Interviewer: The target is a mono/diheme cytochrome c family protein from Flavobacteriaceae: MRLYLIVLLIIEYFSFSQNPYSTRDSKNYLSAERTITDTTLTKSIKRGAIIYADFCVQCHMENGDGVRNTYPPLAKADFLLTNKQESIRAIKYGIKGKITVNGGIYNSTMPPLGLYDDEVADVMNYISNSWGNTSKLVTEKDVQLINN

The starting antibody Fv, with heavy (H:) and light (L:) chains each numbered sequentially, is: VH: EVQLQQSGPELVQPGASVKISCKTSGYTFNPLNMHWVKQSHGKSLEWIGGIFAAIDRISYKQSFKDKATLTVDKSSSTAYMELNSLTSEDSAVYYCATRRYDYWGQGTLVTVSA VL: DILLTQSPAILSVSPGERVSFSCRASQSVDEFLHWFQQRINGSPRLLIEYADELVSGIPSRFSGSGSGTDFTLTINSVESEDIADYYCQQRTSLPSTFGSGTKLEIK

Modelled complex:
């Protein structure tokens, strides 16, 4: 019964999450002193939200909390916030093997997603600036420099 | 250059099934993430569904959920769409397209004889 | 489903004229509206992503603008090769939807 309830909620959840952008603090990005950089980052975050809903939310959940012992969190995740290049590599090429995130051990496989380098940058900007995370712009060039 | 080569035109009777192939080439990394689109004569484009093989996800427009079946064969870099229980309303050109819609197949004309 | 309404259904212009295509969405799609060209007997060809980003290899006479619900594709100086049907598309809300199209004709 609880398993069927979770499955039904996930299905309804995906239907309702078609507007993941509406609650972001986009107004805060319009301060005059950061207009160019904030506009570029804001557009990237918006595109990234769509990529996240399409490819990432199934495992990492809408709130970025992941699933305990199975899929690591992205919300306030030490791995994401302190290992930018490795996070980019994981999205670009996938990752398998044991990693530690916020003291938890995870040993699942994340497959390569087939995203373009600009899309990897966009989803990095979304996850790195959602759920209380804050990080500087990731560019397509930054992603292009990361090899497996 | 990325290319999507679809199977040739189909003339079929009502109630039959047809399986359209979409062979991809020119990718350095080929994730087989594909969309399928219907275009009836003189009409707009209608999204049928998408298969995102990289994450084992298949999505269908509700009206096609019992009509179309999307599959891939990674070893041959080929995506497939099967249409079942064909009627004259299924007569159309069917396209495959890459996930970002930047590359399209040439289209497959399906004609269901009255 | 998000309805995309394109107007007019047919645009008839002379070579060298500036022409604009309208697309209206039934609800906001932010900047996530895309434009396609389809020549007779051809496959759709992506022209513009994200309202205003010209796709590589598309002539610079094409441009896009808009956000939210109102979007415009513009051809600055129409050429005979631009005779085609033009479609807008949104992908952010499933099912992905296309507009009804605008046919461009040369007088």

Designer: All structures and binding effects here are computed predictions, not measurements.

Interviewer: The first step is H:Pro31Ser, at a CDR-H1 proline with no consistent target contact. What happens?

Designer: It is predicted to be tolerated, without gain. Serine makes no lasting contact either, and the binder shifts, taking L:Thr92 off target Ile50. The starting design remains the current lead.

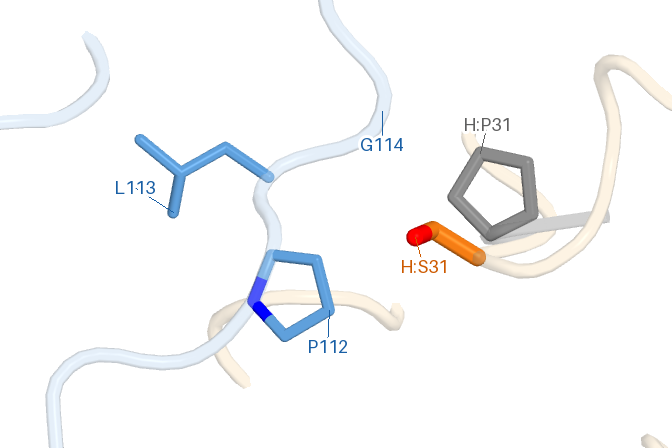
H:Pro31Ser near target Pro112, Leu113 and Gly114, with the old side chain gray, the new one orange and target residues blue. The close-ups each come from a single predicted structure, whose polar contacts are dashed; the description keeps to bonds found in a majority of the models.

Interviewer: What about L:Glu31Asp, in CDR-L1, where glutamate forms a salt bridge with target Lys46?

Designer: Predicted binding is about level, so glutamate stays. The shorter aspartate loses the bridge and only grazes target Lys43. New packing, H:Phe29 against target Tyr116 and H:Phe52 against target Asp54, may compensate.

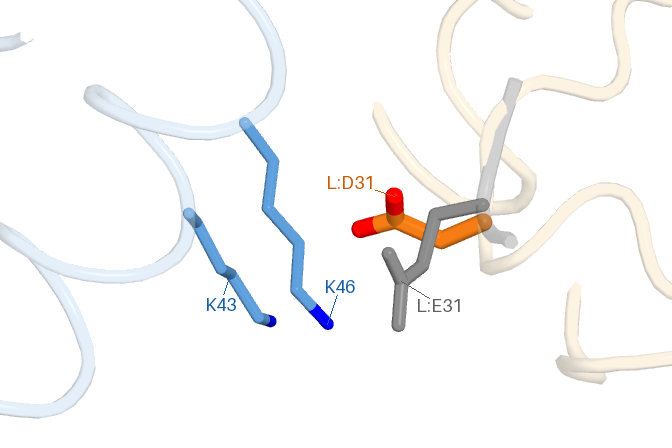
L:Glu31Asp beside target Lys43 and Lys46.

Interviewer: Next come L:Asp30Gln and L:Thr92Ala. The CDR-L1 aspartate has no regular partner, while the CDR-L3 threonine rests against target Ile50.

Designer: The pair outperforms in silico and becomes the current lead. Glutamine brushes target Lys46, and alanine leaves Ile50. In the shifted pose, H:Asn33 meets target Phe55, H:Phe52 meets target Asp54, and H:Ile55 gains a backbone hydrogen bond to target Gln58, although H:Arg57 loses its salt bridge to Asp54. The benefit may come from this reseating, but neither substitution can be credited alone.

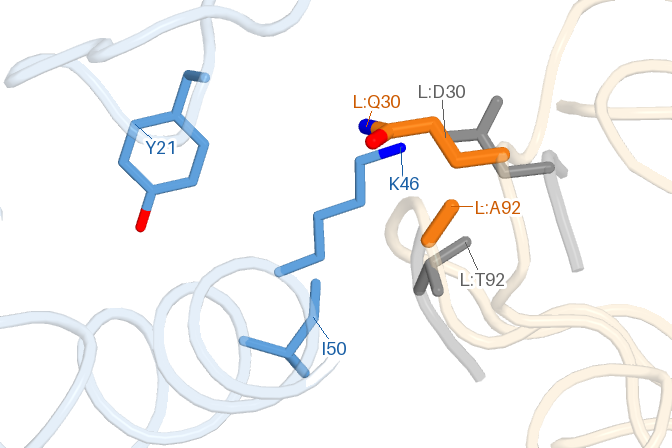
L:Asp30Gln and L:Thr92Ala with target Tyr21, Lys46 and Ile50.

Interviewer: And H:Asn33Val with H:Arg99Thr? Both old residues touch target Phe55. The asparagine also hydrogen-bonds to the target Leu113 backbone, and the CDR-H3 arginine pairs with target Glu119.

Designer: That design is far less likely to bind, by the model. Valine keeps the Phe55 contact, threonine hardly reaches it, and packing on target Pro112 and Leu113 is lost elsewhere. Neither side chain reproduces its predecessor's polar interaction, which probably contributes.

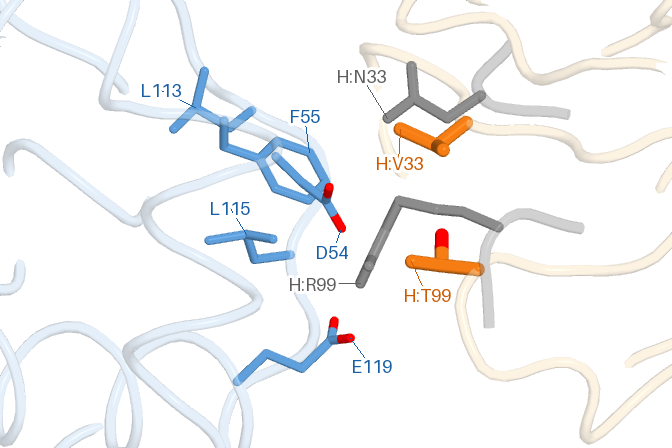
H:Asn33Val and H:Arg99Thr with target Phe55, Leu113 and Glu119.

Interviewer: H:Arg100Glu changes a CDR-H3 arginine that lies against target Tyr116 and Glu119 and forms a salt bridge with Asp118.

Designer: It is predicted to be severely damaging. No reliable pose emerges, so its contacts are unknown. A negative charge facing two acidic residues would plausibly be repelled.

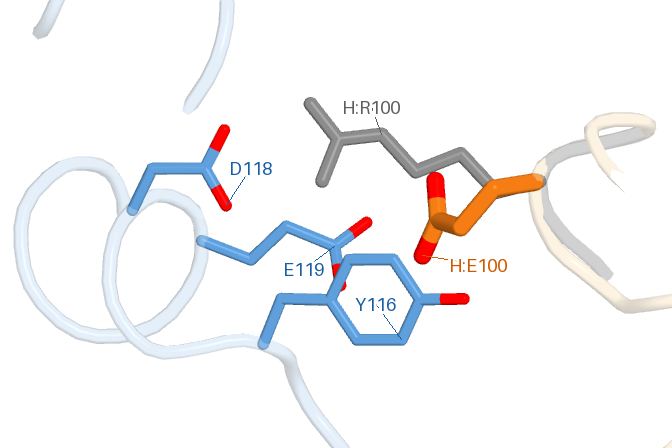
H:Arg100Glu, laid onto the earlier design's pose, with target Tyr116, Asp118 and Glu119.

Interviewer: How about H:Phe29Val with H:Pro31His? In the current lead, this CDR-H1 phenylalanine covers target Pro112 and Gly114, and the proline touches Gly114.

Designer: The result is a poorer predicted binder. Histidine still touches Gly114 and H:Arg57 regains its bridge to target Asp54, but valine loses contact. The missing ring is a likely cause, though histidine may contribute.

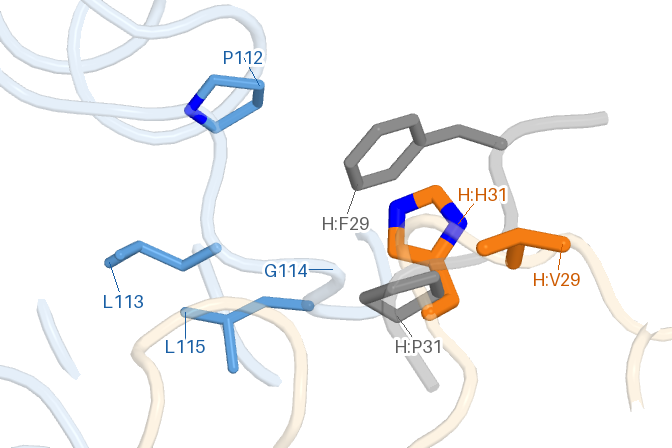
H:Phe29Val and H:Pro31His along target Pro112 to Leu115.

Interviewer: Then L:Tyr50Gly and L:Arg91Lys. The CDR-L2 tyrosine leans on target Arg47, and the arginine grazes target Ile50.

Designer: Together they underperform in silico. Lysine makes the same faint contact, while glycine offers Arg47 nothing. Lost packing or a looser loop could be responsible, but the two substitutions cannot be separated.

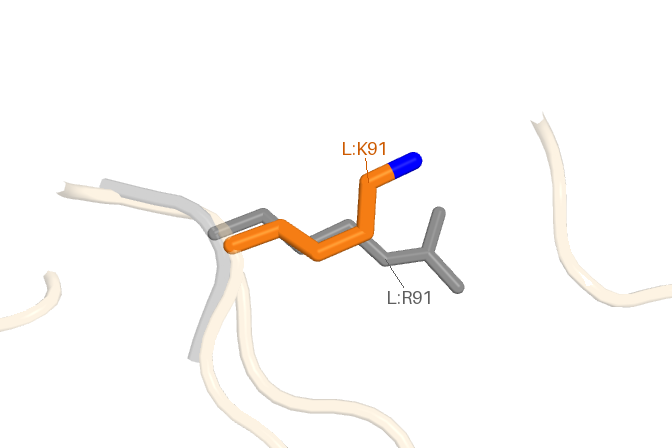
L:Arg91Lys, with no target residue close enough to be drawn.

Interviewer: What does H:Phe52Tyr do, where the CDR-H2 ring sits against target Asp54 and Phe55?

Designer: It makes little difference in silico, and the current lead stands. The pose shifts, but tyrosine packs against the same residues, suggesting that the hydroxyl adds little.

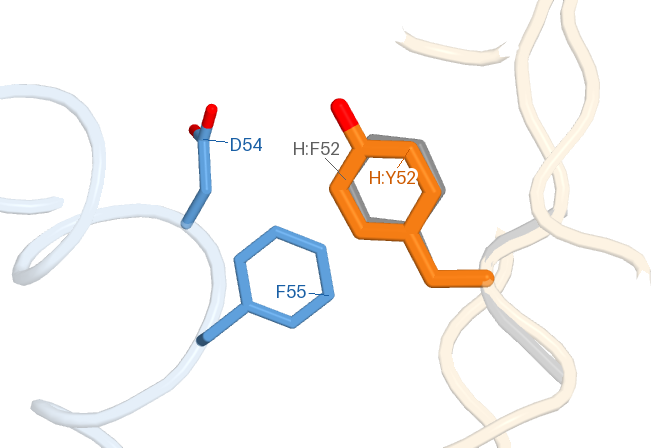
H:Phe52Tyr with target Asp54 and Phe55, the old binder laid onto the new pose.

Interviewer: Now H:Ile55Leu with H:Asp102Pro. The CDR-H2 isoleucine touches target Phe55 and Gln58, with a backbone hydrogen bond to the latter. The CDR-H3 aspartate contacts and hydrogen-bonds to target Tyr116.

Designer: This variant is predicted to bind much more weakly. Leucine keeps only Phe55, proline scarcely reaches Tyr116, and H:Phe29, H:Pro31 and H:Asn33 all lose packing. Altered branching or a constrained backbone may unseat the heavy chain.

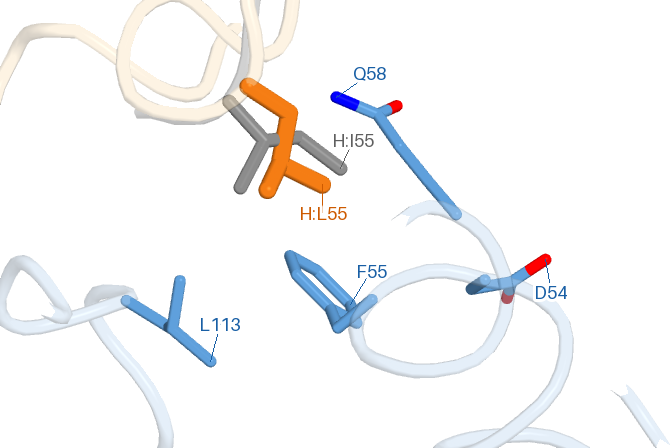
H:Ile55Leu with target Asp54, Phe55, Gln58 and Leu113.

Interviewer: H:Phe52Leu and L:Tyr50Ala replace two rings, the first on target Asp54 and Phe55, the second on target Arg47.

Designer: They are predicted to be tolerated, though not carried forward. Leucine keeps both contacts, alanine loses Arg47, and L:Asp52 loses a salt bridge to target Lys43. Apparently neither ring is essential, at least in this combination.

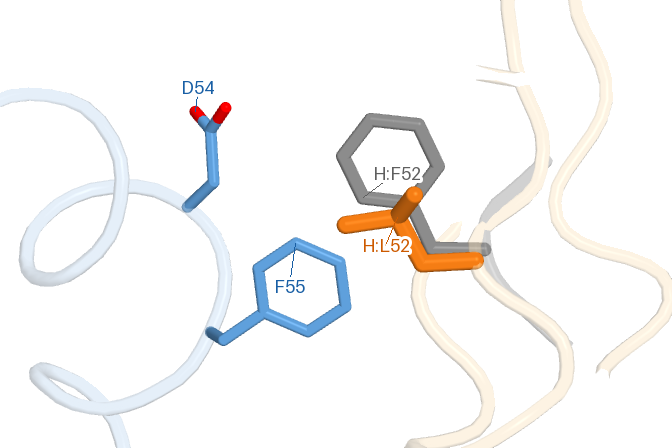
H:Phe52Leu beside target Asp54 and Phe55.

Interviewer: What of L:Gln30Gly, where glutamine only brushes target Lys46?

Designer: By the model, it is less likely to bind. Glycine has no partner, and H:Phe29 slips off target Pro112 as the pose moves. The faint local contact explains little; added flexibility in CDR-L1 may matter more.

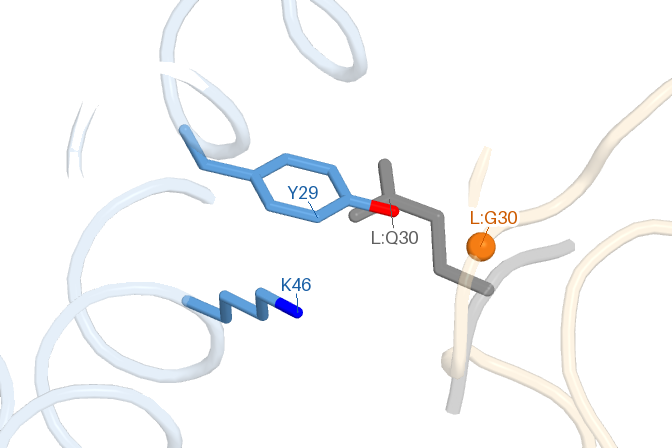
L:Gln30Gly with target Tyr29 and Lys46.

Interviewer: H:Asn33Asp changes the CDR-H1 asparagine that touches target Phe55 and bonds to the Leu113 backbone.

Designer: It underperforms the current lead in silico. Aspartate holds neither contact, and the binder resettles, losing packing on target Pro112, Gly114 and Asp54 while gaining contacts that include target Leu115 and Arg24. Asparagine probably donates a hydrogen bond to a backbone carbonyl, which charged aspartate cannot do.

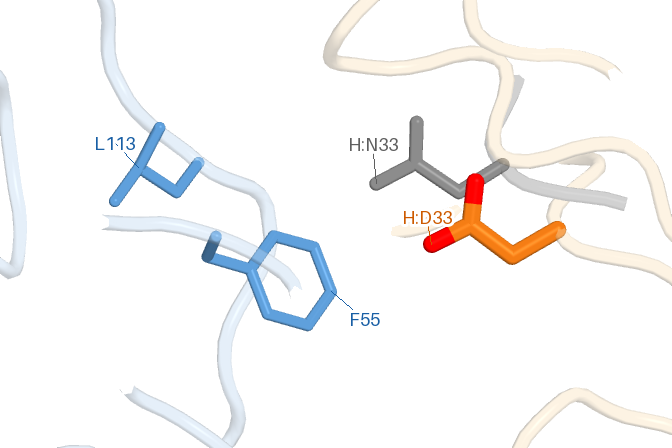
H:Asn33Asp beside target Phe55 and Leu113.

Interviewer: And H:Arg57Lys with L:Leu94Tyr? The CDR-H2 arginine hydrogen-bonds to the backbone of target Ala53 and Asp54, while the CDR-L3 leucine has no stable contact.

Designer: This pair is predicted to bind more tightly and becomes the current lead. Lysine preserves the backbone bonds, and tyrosine adds a hydrogen bond to Asp54. That bond is a plausible reason, although tyrosine is not tried alone and the pose also moves.

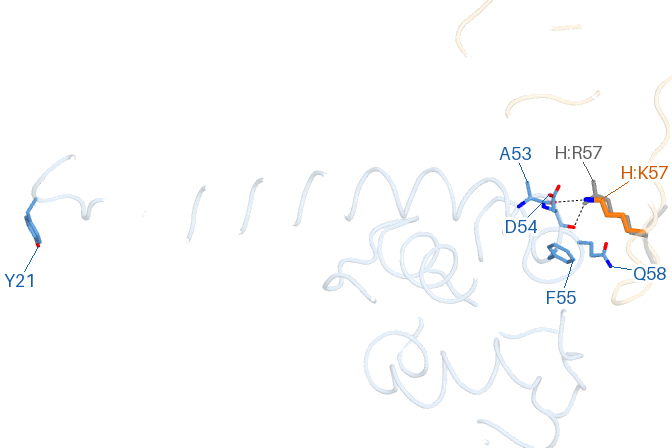
H:Arg57Lys with target Ala53, Asp54, Phe55 and Gln58.

Interviewer: L:Phe32Tyr adds a hydroxyl to a CDR-L1 ring resting on target Lys46 and Ile50.

Designer: It is predicted to be advantageous and joins the current lead. Tyrosine retains the packing and hydrogen-bonds to the Lys46 backbone, while L:Glu53 gains packing against target Arg47. The hydroxyl probably anchors an already well-placed ring.

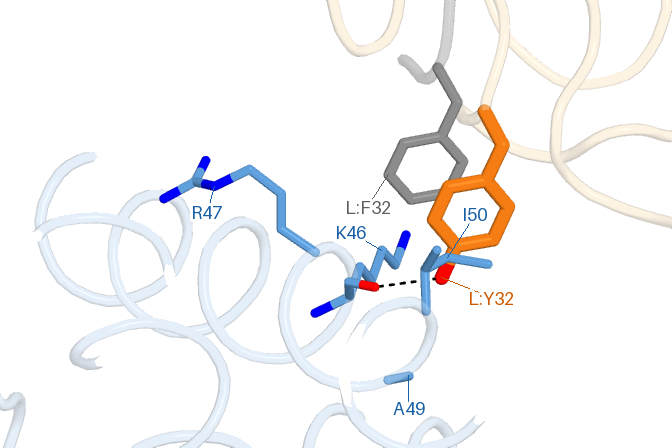
L:Phe32Tyr with target Lys46, Arg47, Ala49 and Ile50.

Interviewer: H:Phe52Tyr returns, now with L:Asp52Gly. The phenylalanine contacts target Asp54 and Phe55, and the CDR-L2 aspartate pairs with target Lys43.

Designer: That makes a poorer predicted binder. Tyrosine keeps its packing and adds a hydrogen bond to Asp54, but the Lys43 bridge disappears, as does one between H:Arg100 and target Glu119. Since tyrosine alone is neutral in an earlier background, suspicion falls on the glycine.

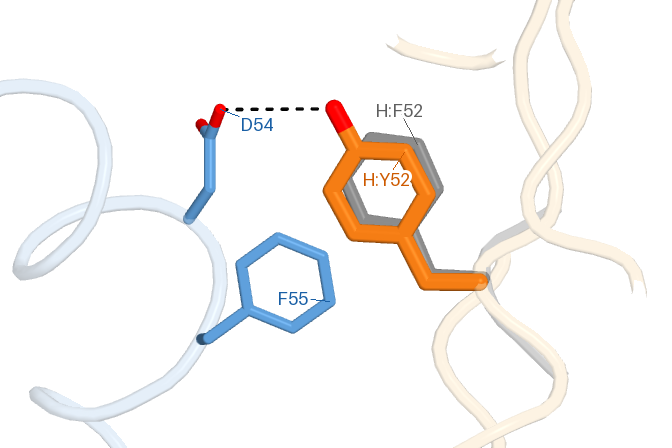
H:Phe52Tyr beside target Asp54 and Phe55.

Interviewer: What about L:Tyr32Phe with L:Tyr50Gly? The first tyrosine lies on target Lys46 and Ile50 and bonds to the Lys46 backbone; the second touches target Arg47.

Designer: The combination is predicted to bind more weakly. Phenylalanine touches all three residues but lacks the hydrogen bond, and glycine touches none. Despite gains at target Ala53 and Asp54, the salt bridges to target Lys43 and Lys46 vanish. The missing hydroxyl probably accounts for some of the drop.

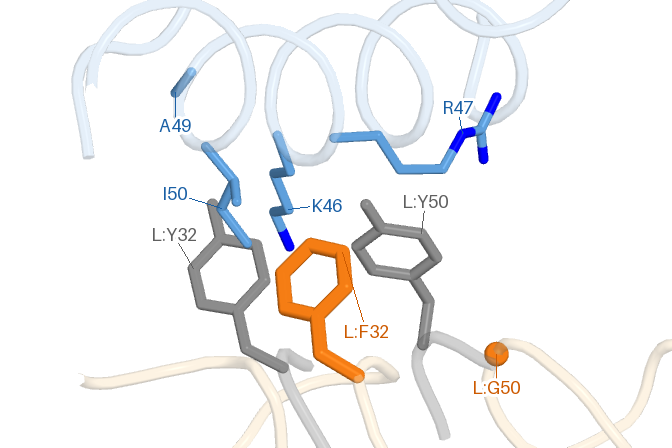
L:Tyr32Phe and L:Tyr50Gly with target Lys46, Arg47 and Ile50.

Interviewer: And H:Pro31Arg with H:Ile55Ser? Proline touches target Gly114, while isoleucine meets target Phe55 and makes a backbone hydrogen bond to Gln58.

Designer: They underperform heavily in silico. Arginine finds no partner, and serine only skims target Asp54 and Gln58. Neighbouring contacts go too, including the bond from H:Asn33 to target Leu113. Losing hydrophobic bulk beside Phe55 may be responsible, though arginine could share the blame.

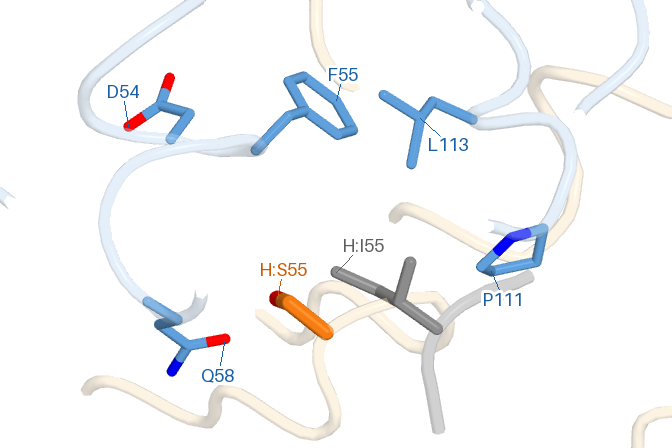
H:Ile55Ser with target Asp54, Phe55, Gln58 and Leu113.

Interviewer: Which design comes out best overall?

Designer: The one carrying H:Arg57Lys, L:Asp30Gln, L:Phe32Tyr, L:Thr92Ala and L:Leu94Tyr, a far better predicted binder than the start, with a confidently modelled interface: VH: EVQLQQSGPELVQPGASVKISCKTSGYTFNPLNMHWVKQSHGKSLEWIGGIFAAIDKISYKQSFKDKATLTVDKSSSTAYMELNSLTSEDSAVYYCATRRYDYWGQGTLVTVSA VL: DILLTQSPAILSVSPGERVSFSCRASQSVQEYLHWFQQRINGSPRLLIEYADELVSGIPSRFSGSGSGTDFTLTINSVESEDIADYYCQQRASYPSTFGSGTKLEIK

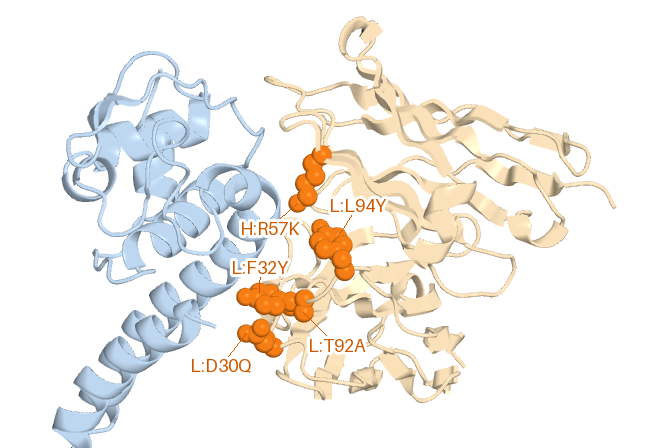
The final complex, with the target pale blue, the binder pale orange and side chains that differ from the start as orange spheres.

Interviewer: So what does this target want from a binder?

Designer: The predictions favor matched charges in two places: H:Arg99 and H:Arg100 facing target Asp118 and Glu119, and L:Glu31, L:Asp52 and L:Glu53 facing target Lys46, Lys43 and Arg47. They favor hydrophobic side chains around target Phe55, from H:Ile55 and H:Phe52, with H:Phe29 and H:Pro31 covering the target's Pro112 to Gly114 loop. They also favor hydrogen-bond donors: H:Asn33, H:Lys57 and L:Tyr32 to the target backbone, and L:Tyr94 to target Asp54.

Single substitutions most clearly support H:Arg100, H:Asn33 and L:Tyr32; much of the rest comes from pairs. There appears to be room for tyrosine or leucine at H:52 and alanine at L:50. The predictions argue against acids at H:33 or H:100 and glycine at L:30 and, less certainly, against glycine at L:50 or L:52, proline at H:102, and smaller side chains at H:29, H:55 or H:99.